Client: One glutamate in this site sits on a helix with arginines on either side. What protein does it belong to?

Consultant: A bacterial corrinoid adenosyltransferase, and the binder is a nanobody. Every structure here, like every verdict on binding, comes from computation rather than experiment.

Client: These are the starting sequences, numbered sequentially rather than by an antibody scheme.

Target: MAIYTRTGDKGETSLFGGKRISKSSFQVEAYGSVDELTSFLGLVAAKIKKHNFNLLEIQKDLYKIMAFLAGAKTDLSFLENKVKNVENEIDRMDKKLPKLTKFILPGGTELSSWFHILRITCRRSERSTVRFFSSNSTIQQYNNITILKYLNRLSDLFFTLARFHNKRKDVLA

Nanobody: EVQLVESGGGVVQPGGSLRLSCVASRIDFSRAYLAWYRQTPGNQRDWLATIEDDGDTFYADSVKGRFTVSRDNAKNTVYLQMNSLRPEDTALYYCRDVLNNYWGQGTLVTVSS

The two are predicted to dock like this:
């Protein structure tokens, strides 16, 4: 398959004398935002020299989600366990972090800053995916709920990782 | 457990207005995505509108310009303002917590002369 297609600019249609918003534009935004997230995650994974929570496994999971968003028939039953694993990792790190009583600024170390970028990119992916699923769902499919839970928890994981890799010294607002 | 309670339904004449309310409990309302759907007998629930955690909204084409979704985080409440109502808007209206997949029991709207 070529690395480019000509479908992006042709996916939206205007009716004569009116406006319409194609449901495919929500779909394109959803999987495109996940694609962007996986690319930033790849950069962060390349910068980390020590073993952390397995960022490569997250990339593989996001690739499967992206395929599903693009229309592939993909078995995503494994995601429920991934949500649990993410929650467990958040809980482990939270026990070692100071309780957060104020808003924090994204920043500090370079690595912490990259995890904040992952966090906000992940939140954007979550919002784009909610828009796609809402506009297309009659009654949600199991995969849709699980994907949203996963993206939501993943942004929380990146927040926690940002704090953890700031040597547990938050930059207060 | 999450509870969503819709209210504000009733009988209204064509061209009239109604405001539906959905009060949520036992959720983190400030992070919730809340949506409105409607259902007629024998049909699937149709999505109408969603309000995101940051207040952004988006609408189905069938109701854009007539319906407005809003939220009041202090009251854990999401609203659906329905204007210029038509007989085809007659349905059972549901509120949904999208992330957790919880639904209310629904509130009936009837548009008739």
């Amino acid at each position: 398959m070529a690395i480019y297609t000509r479908t992006g600019d042709k996916g939206e249609t205007s009716l004569f004398g009116g406006k319409r918003i194609s449901k495919s534009s929500f779909q394109v935004e959803a999987y495109g935002s996940v694609d962007e997230l996986t690319s930033f995650l790849g950069l962060v994974a390349a910068k980390i020299k020590k073993h952390n929570f397995n960022l490569l496994e997250i990339q593989k999971d996001l690739y499967k989600i992206m395929a599903f968003l693009a229309g592939a028939k993909t078995d995503l039953s494994f995601l429920e366990n991934k949500v649990k694993n993410v929650e467990n990792e958040i809980d482990r790190m939270d026990k070692k972090l100071p309780k957060l009583t104020k808003f924090i600024l994204p920043g500090g170390t370079e690595l912490s800053s990259w995890f904040h970028i992952l966090r906000i990119t992940c939140r954007r992916s979550e919002r784009s995916t909610v828009r796609f699923f809402s506009s297309n769902s009659t009654i949600q499919q199991y995969n849709n709920i699980t994907i949203l839970k996963y993206l939501n928890r993943l942004s929380d994981l990146f927040f926690t990782l940002a704090r953890f890799h700031n040597k547990r010294k938050d930059v207060l607002a | 457990e999450v509870q969503l309670v819709e209210s504000g339904g009733g009988v209204v004449q064509p061209g009239g207005s109604l405001r539906l309310s959905c009060v949520a409990s036992r959720i983190d309302f400030s992070r919730a995505y809340l949506a409105w759907y409607r259902q007629t007998p024998g049909n699937q629930r149709d999505w109408l509108a969603t309000i995101e955690d940051d207040g952004d909204t988006f609408y189905a084409d069938s109701v854009k310009g007539r319906f407005t979704v809003s939220r009041d985080n202090a009251k854990n409440t999401v609203y659906l303002q329905m204007n210029s109502l038509r007989p085809e808007d007659t349905a059972l209206y549901y509120c949904r917590d999208v992330l957790n997949n919880y639904w209310g029991q629904g509130t009936l709207v009837t548009v008739s002369s």

How do they meet?

Consultant: That glutamate, the target's Glu126, shares its helix with Arg123, Arg127, Val130 and Arg131, which face the binder's CDR1 and CDR2. CDR3 reaches the target's Ile145 and Leu148. Each trial modifies the best design so far, called the reference.

Client: The first trial changes the binder's Phe58 to His in CDR2 and Leu99 to Ile in CDR3. What happens?

Consultant: The modelled interaction gets weaker. Phe58 rests against the target's Arg131 and Ser134, and Leu99 against Leu148, but the variant has no reliable pose to compare.

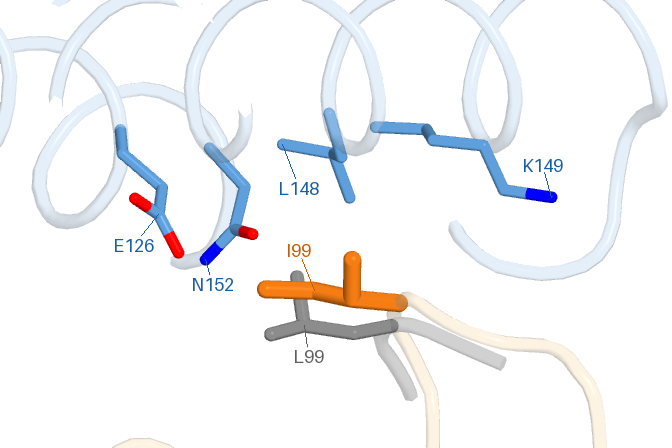
Leu99 to Ile near the target's Glu126, Leu148, Lys149 and Asn152, with the old side chain gray, the new one orange and target residues blue. Here and below, any dashes link polar atoms that lie close in one sampled model; only those that persist from model to model count as bonds in the text.

Client: And Leu99 to Ile alone?

Consultant: That is predicted to boost binding greatly, and it becomes the reference. The side chain trades the target's Leu148 for Glu126 and Asn152. The binder's Arg31 gains a hydrogen bond to Ser155 and Val98 meets Val130, although Thr50 loses its bond to Ser134. The branched shape may help neighbouring residues settle, and the previous setback now points toward His58.

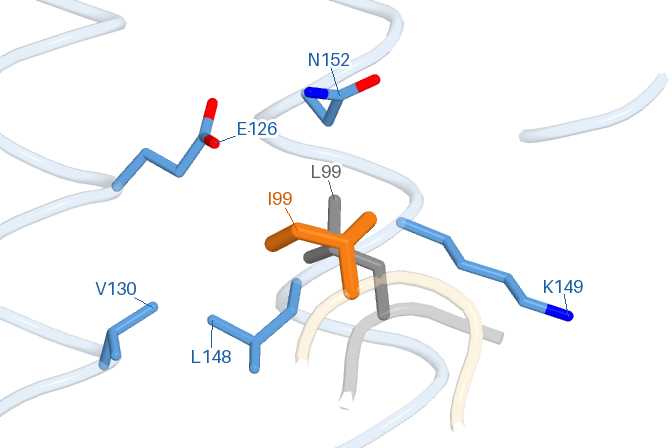
Leu99 to Ile with the target's Glu126, Val130, Leu148, Lys149 and Asn152.

Client: What about Asp53 to Tyr with Phe58 to His, both in CDR2?

Consultant: The modelled interface deteriorates. Tyr53 gives up salt bridges to the target's Arg123 and Arg127 and only grazes them. His58 hydrogen-bonds to Arg131 but leaves Val130 and Ser134. New bridges from the binder's Glu52 and Asp56 to Arg127 apparently fail to compensate.

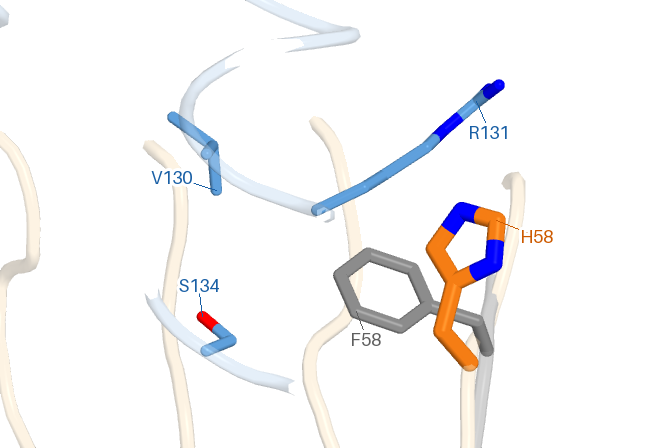
Phe58 to His beside the target's Val130, Arg131 and Ser134.

Client: Suppose we change Arg31 to Lys in CDR1, and Asp53 to Asn?

Consultant: This is expected to be a weaker binder. Arg31 bridges to the target's Glu126 and Asp156 and bonds to Ser155, whereas Lys31 merely sits near the like-charged Arg153. Neutral Asn53 loses both arginine bridges, and the pose shifts. Either substitution could be responsible.

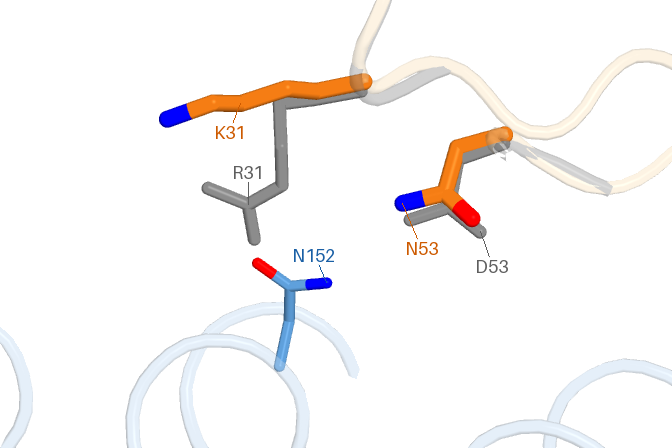
Arg31 to Lys and Asp53 to Asn with the target's Asn152, the old binder laid onto the new pose.

Client: How about Tyr33 to His, Phe58 to Leu, Val98 to Thr and Asn100 to Arg?

Consultant: Together they are predicted to destabilize the complex severely, and no dependable pose emerges. In the reference, CDR1's Tyr33 hydrogen-bonds to the target's Glu126, and it joins Phe58 and Val98 around Val130. Disturbing all three may be too much. Arg100 could also be repelled by the target's Lys149 and Arg153.

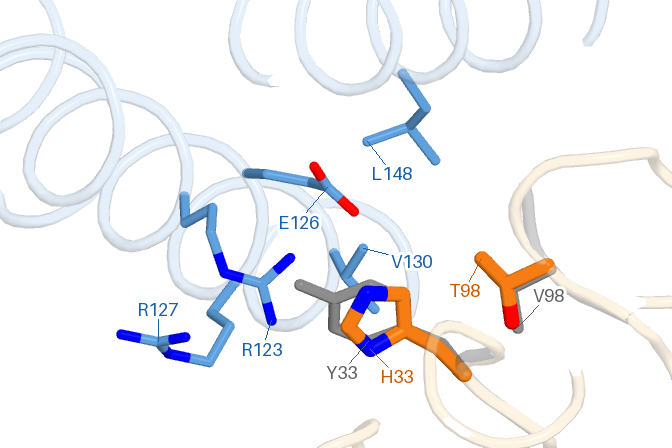
Tyr33 to His and Val98 to Thr, laid onto the earlier pose, with the target's Arg123, Glu126, Arg127, Val130 and Leu148.

Client: What does Phe58 to Asn do by itself?

Consultant: The modelled interaction gets much weaker. The ring covers the target's Val130, Arg131 and Ser134, while the small polar amide reaches only Arg131. The binder's Asp56 also loses its salt bridge to that arginine.

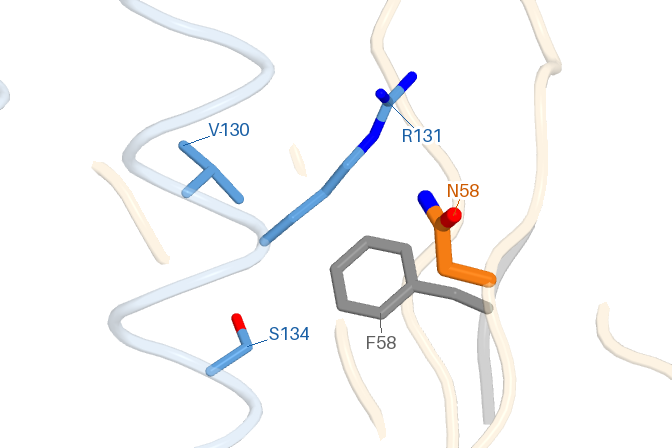
Phe58 to Asn against the target's Val130, Arg131 and Ser134.

Client: And Phe58 to Pro?

Consultant: It is predicted to diminish binding sharply. Pro58 touches the target's Phe26 and Arg131 in a shifted pose, costing the hydrogen bond from Tyr33 to Glu126 and the bridge from Asp53 to Arg127. Proline's constrained backbone may distort this strand.

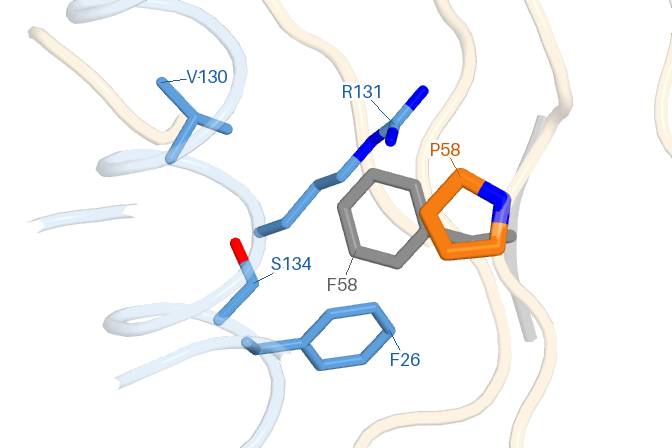
Phe58 to Pro with the target's Phe26, Val130, Arg131 and Ser134.

Client: What comes of Glu52 to Gln in CDR2?

Consultant: The modelled interface improves, and Gln52 enters the reference. A salt bridge to the target's Arg131 gives way to a hydrogen bond with the backbone of Arg127. Unlike a carboxylate, an amide can donate to a backbone carbonyl, and the binder's Asp56 remains available for Arg131.

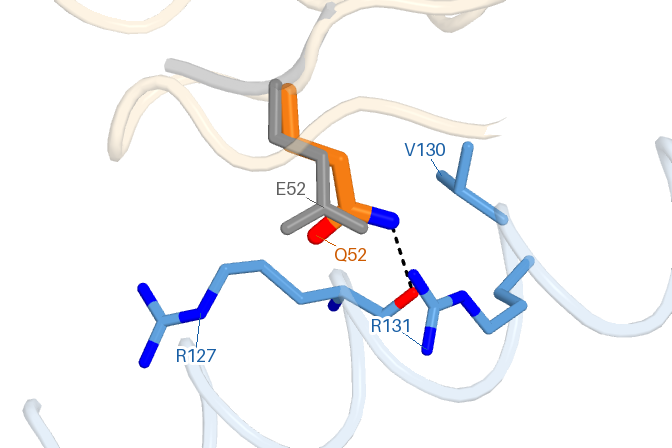
Glu52 to Gln beside the target's Arg127, Val130 and Arg131.

Client: In CDR3, what about Val98 to Ser with Asn101 to Gly?

Consultant: The variant is expected to be a far weaker binder. Position 98 only brushes the target before and after, but Gly101 loses the contact with the target's Ile145. That loss, or a floppier loop, could explain it.

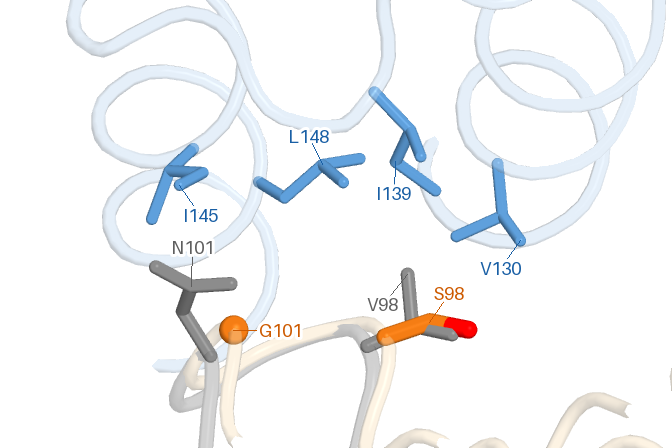
Val98 to Ser and Asn101 to Gly near the target's Val130, Ile139, Ile145 and Leu148.

Client: And simply Tyr33 to Phe?

Consultant: The modelled interaction weakens. Both rings lie against the target's Glu126, Arg127 and Val130, so the contacts don't explain it. The hydroxyl bonds to Glu126 in some earlier models, though not in this reference, which hints that a polar group is useful here.

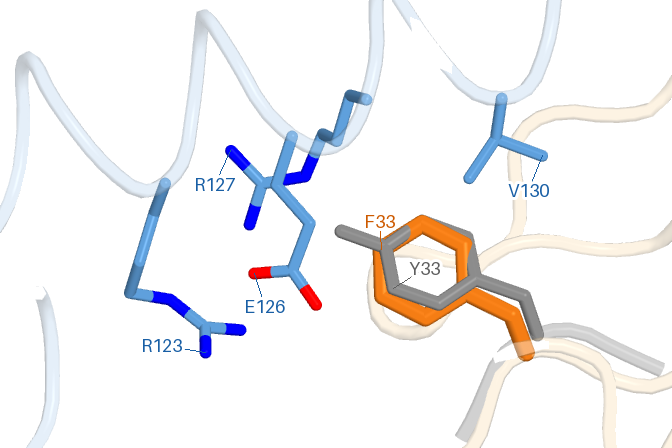
Tyr33 to Phe with the target's Arg123, Glu126, Arg127 and Val130.

Client: Take Tyr33 to Phe along with Asp53 to Leu, Phe58 to Tyr and Arg96 to Ser.

Consultant: The modelled interface deteriorates badly, leaving no trustworthy pose. Phe33 is already unfavorable alone, and leucine cannot replace Asp53's bridges to the target's Arg123 and Arg127. The shares of Tyr58 and Ser96 are unknown.

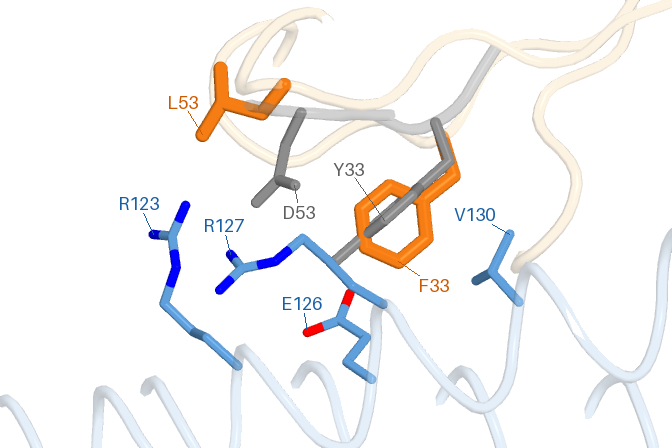
Tyr33 to Phe and Asp53 to Leu, laid onto the earlier pose, with the target's Arg123, Glu126, Arg127 and Val130.

Client: What of Tyr33 to Met, Asp53 to Glu, Asp54 to Trp and Ile99 to Tyr?

Consultant: That set is predicted to destabilize the complex. Met33 keeps only the target's Val130. Glu53 still bridges to Arg123 but approaches the like-charged Glu126, and Trp54 replaces a bridge to Arg127 with bulk. Tyr99 adds hydrogen bonds to Glu126 and Lys149, yet the pose moves, and the binder's Gln52 loses its backbone bond and Asn101 its hold on Ile145.

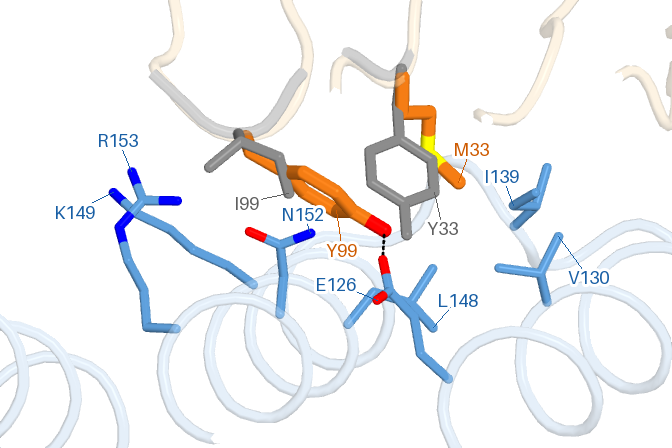
Ile99 to Tyr and Tyr33 to Met, the old binder laid onto the new pose, with the target's Glu126, Val130, Ile139, Leu148, Lys149, Asn152 and Arg153.

Client: How does Phe58 to Gly fare with Arg96 to Phe in CDR3?

Consultant: The modelled interaction gets stronger, and both substitutions carry forward. Gly58 makes no lasting contact, but the binder's Gln52 now reaches the target's Val130. Where Arg96 only skims Ile139 and Ile145, Phe96 leans on the target's Gln140, which also gains a hydrogen bond from framework Tyr37. This new patch may offset the missing ring, though neither substitution is tested alone.

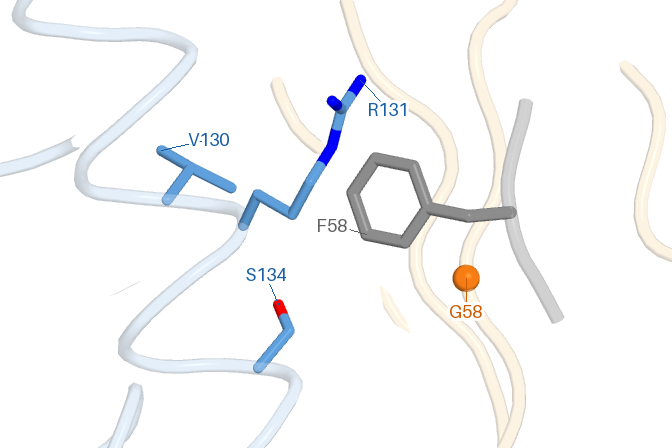
Phe58 to Gly beside the target's Val130, Arg131 and Ser134.

Client: And Tyr33 to His, Gln52 to Asp, Asp54 to Ser and Ile99 to Leu?

Consultant: They are predicted to stabilize the complex, giving a new reference. His33 keeps a hydrogen bond to the target's Glu126 and contact with Val130. Leu99 adds Lys149 to its contacts with Leu148 and Asn152. However, Asp52 loses the backbone bond to Arg127 and Ser54 the salt bridge, so the contacts explain the gain only partly. The better choice at 99 may depend on its surroundings.

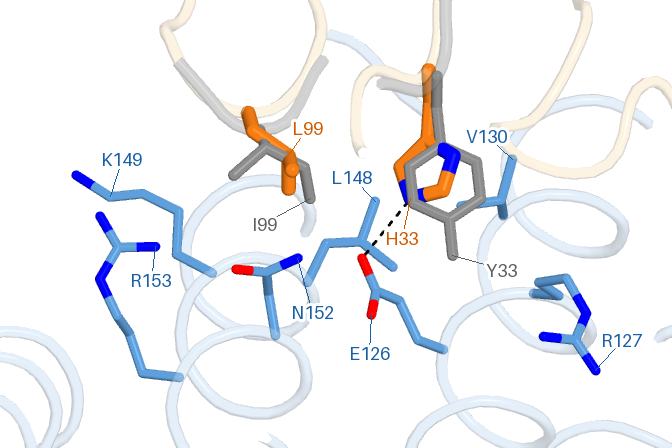
Ile99 to Leu and Tyr33 to His with the target's Glu126, Arg127, Val130, Leu148, Lys149, Asn152 and Arg153.

Client: What follows from His33 to Asn?

Consultant: Predicted binding diminishes drastically, with no credible pose. Asparagine can donate hydrogen bonds, but it probably lacks the reach and flat surface to engage the target's Glu126 and Val130 together.

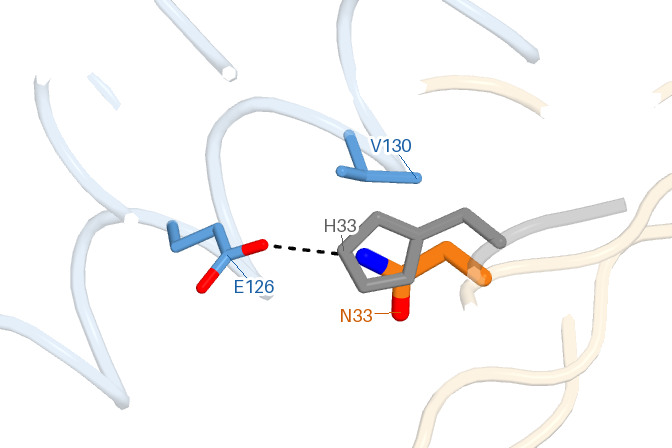
His33 to Asn near the target's Glu126 and Val130.

Client: What about Arg31 to Lys, Asp53 to Asn, Leu99 to Phe and Asn101 to Ser?

Consultant: We would expect a much weaker binder, again without a settled pose. The first two substitutions already fare poorly as a pair, and the others alter the residues facing the target's Ile145, Leu148, Lys149 and Asn152. No single cause can be isolated.

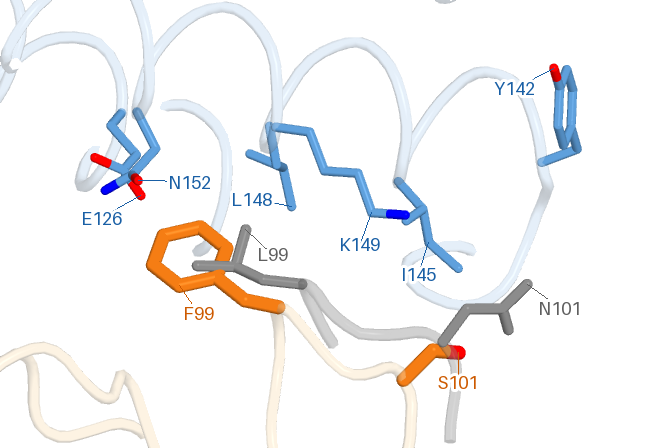
Leu99 to Phe and Asn101 to Ser with the target's Glu126, Tyr142, Ile145, Leu148, Lys149 and Asn152.

Client: Which design comes out best overall?

Consultant: The one carrying His33, Asp52, Ser54, Gly58 and Phe96, with Leu99 restored. Its interface is confidently modelled, and it is expected to be a far stronger binder than the start.

Its sequence: EVQLVESGGGVVQPGGSLRLSCVASRIDFSRAHLAWYRQTPGNQRDWLATIDDSGDTGYADSVKGRFTVSRDNAKNTVYLQMNSLRPEDTALYYCFDVLNNYWGQGTLVTVSS

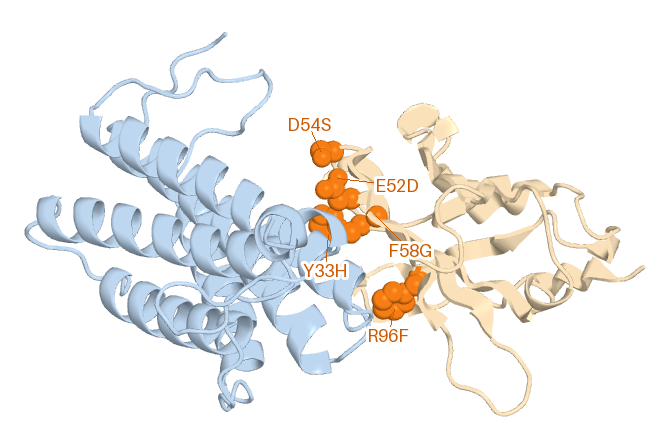
The whole final complex, target pale blue and binder pale orange, with side chains that differ from the start as orange spheres.

Client: So what does this target want from a binder?

Consultant: The predictions favor matched charges along the arginine-rich helix: Arg31 for the target's Glu126 and Asp156, and Asp53 and Asp56 for its Arg123 and Arg131. At binder position 33 they favor a ring with a hydrogen-bond donor, His or Tyr, spanning Glu126 and Val130. CDR3 does best with Leu or Ile at 99 near the target's Leu148 and Asn152, and Asn101 against Ile145, while Phe96 and Tyr37 engage Gln140.

They disfavor Phe or Asn at 33, and Asn or Pro at 58, where Gly succeeds in the company of Phe96. Every variant that replaces Arg31, Asp53 or Asn101 also falls behind, although always alongside other substitutions.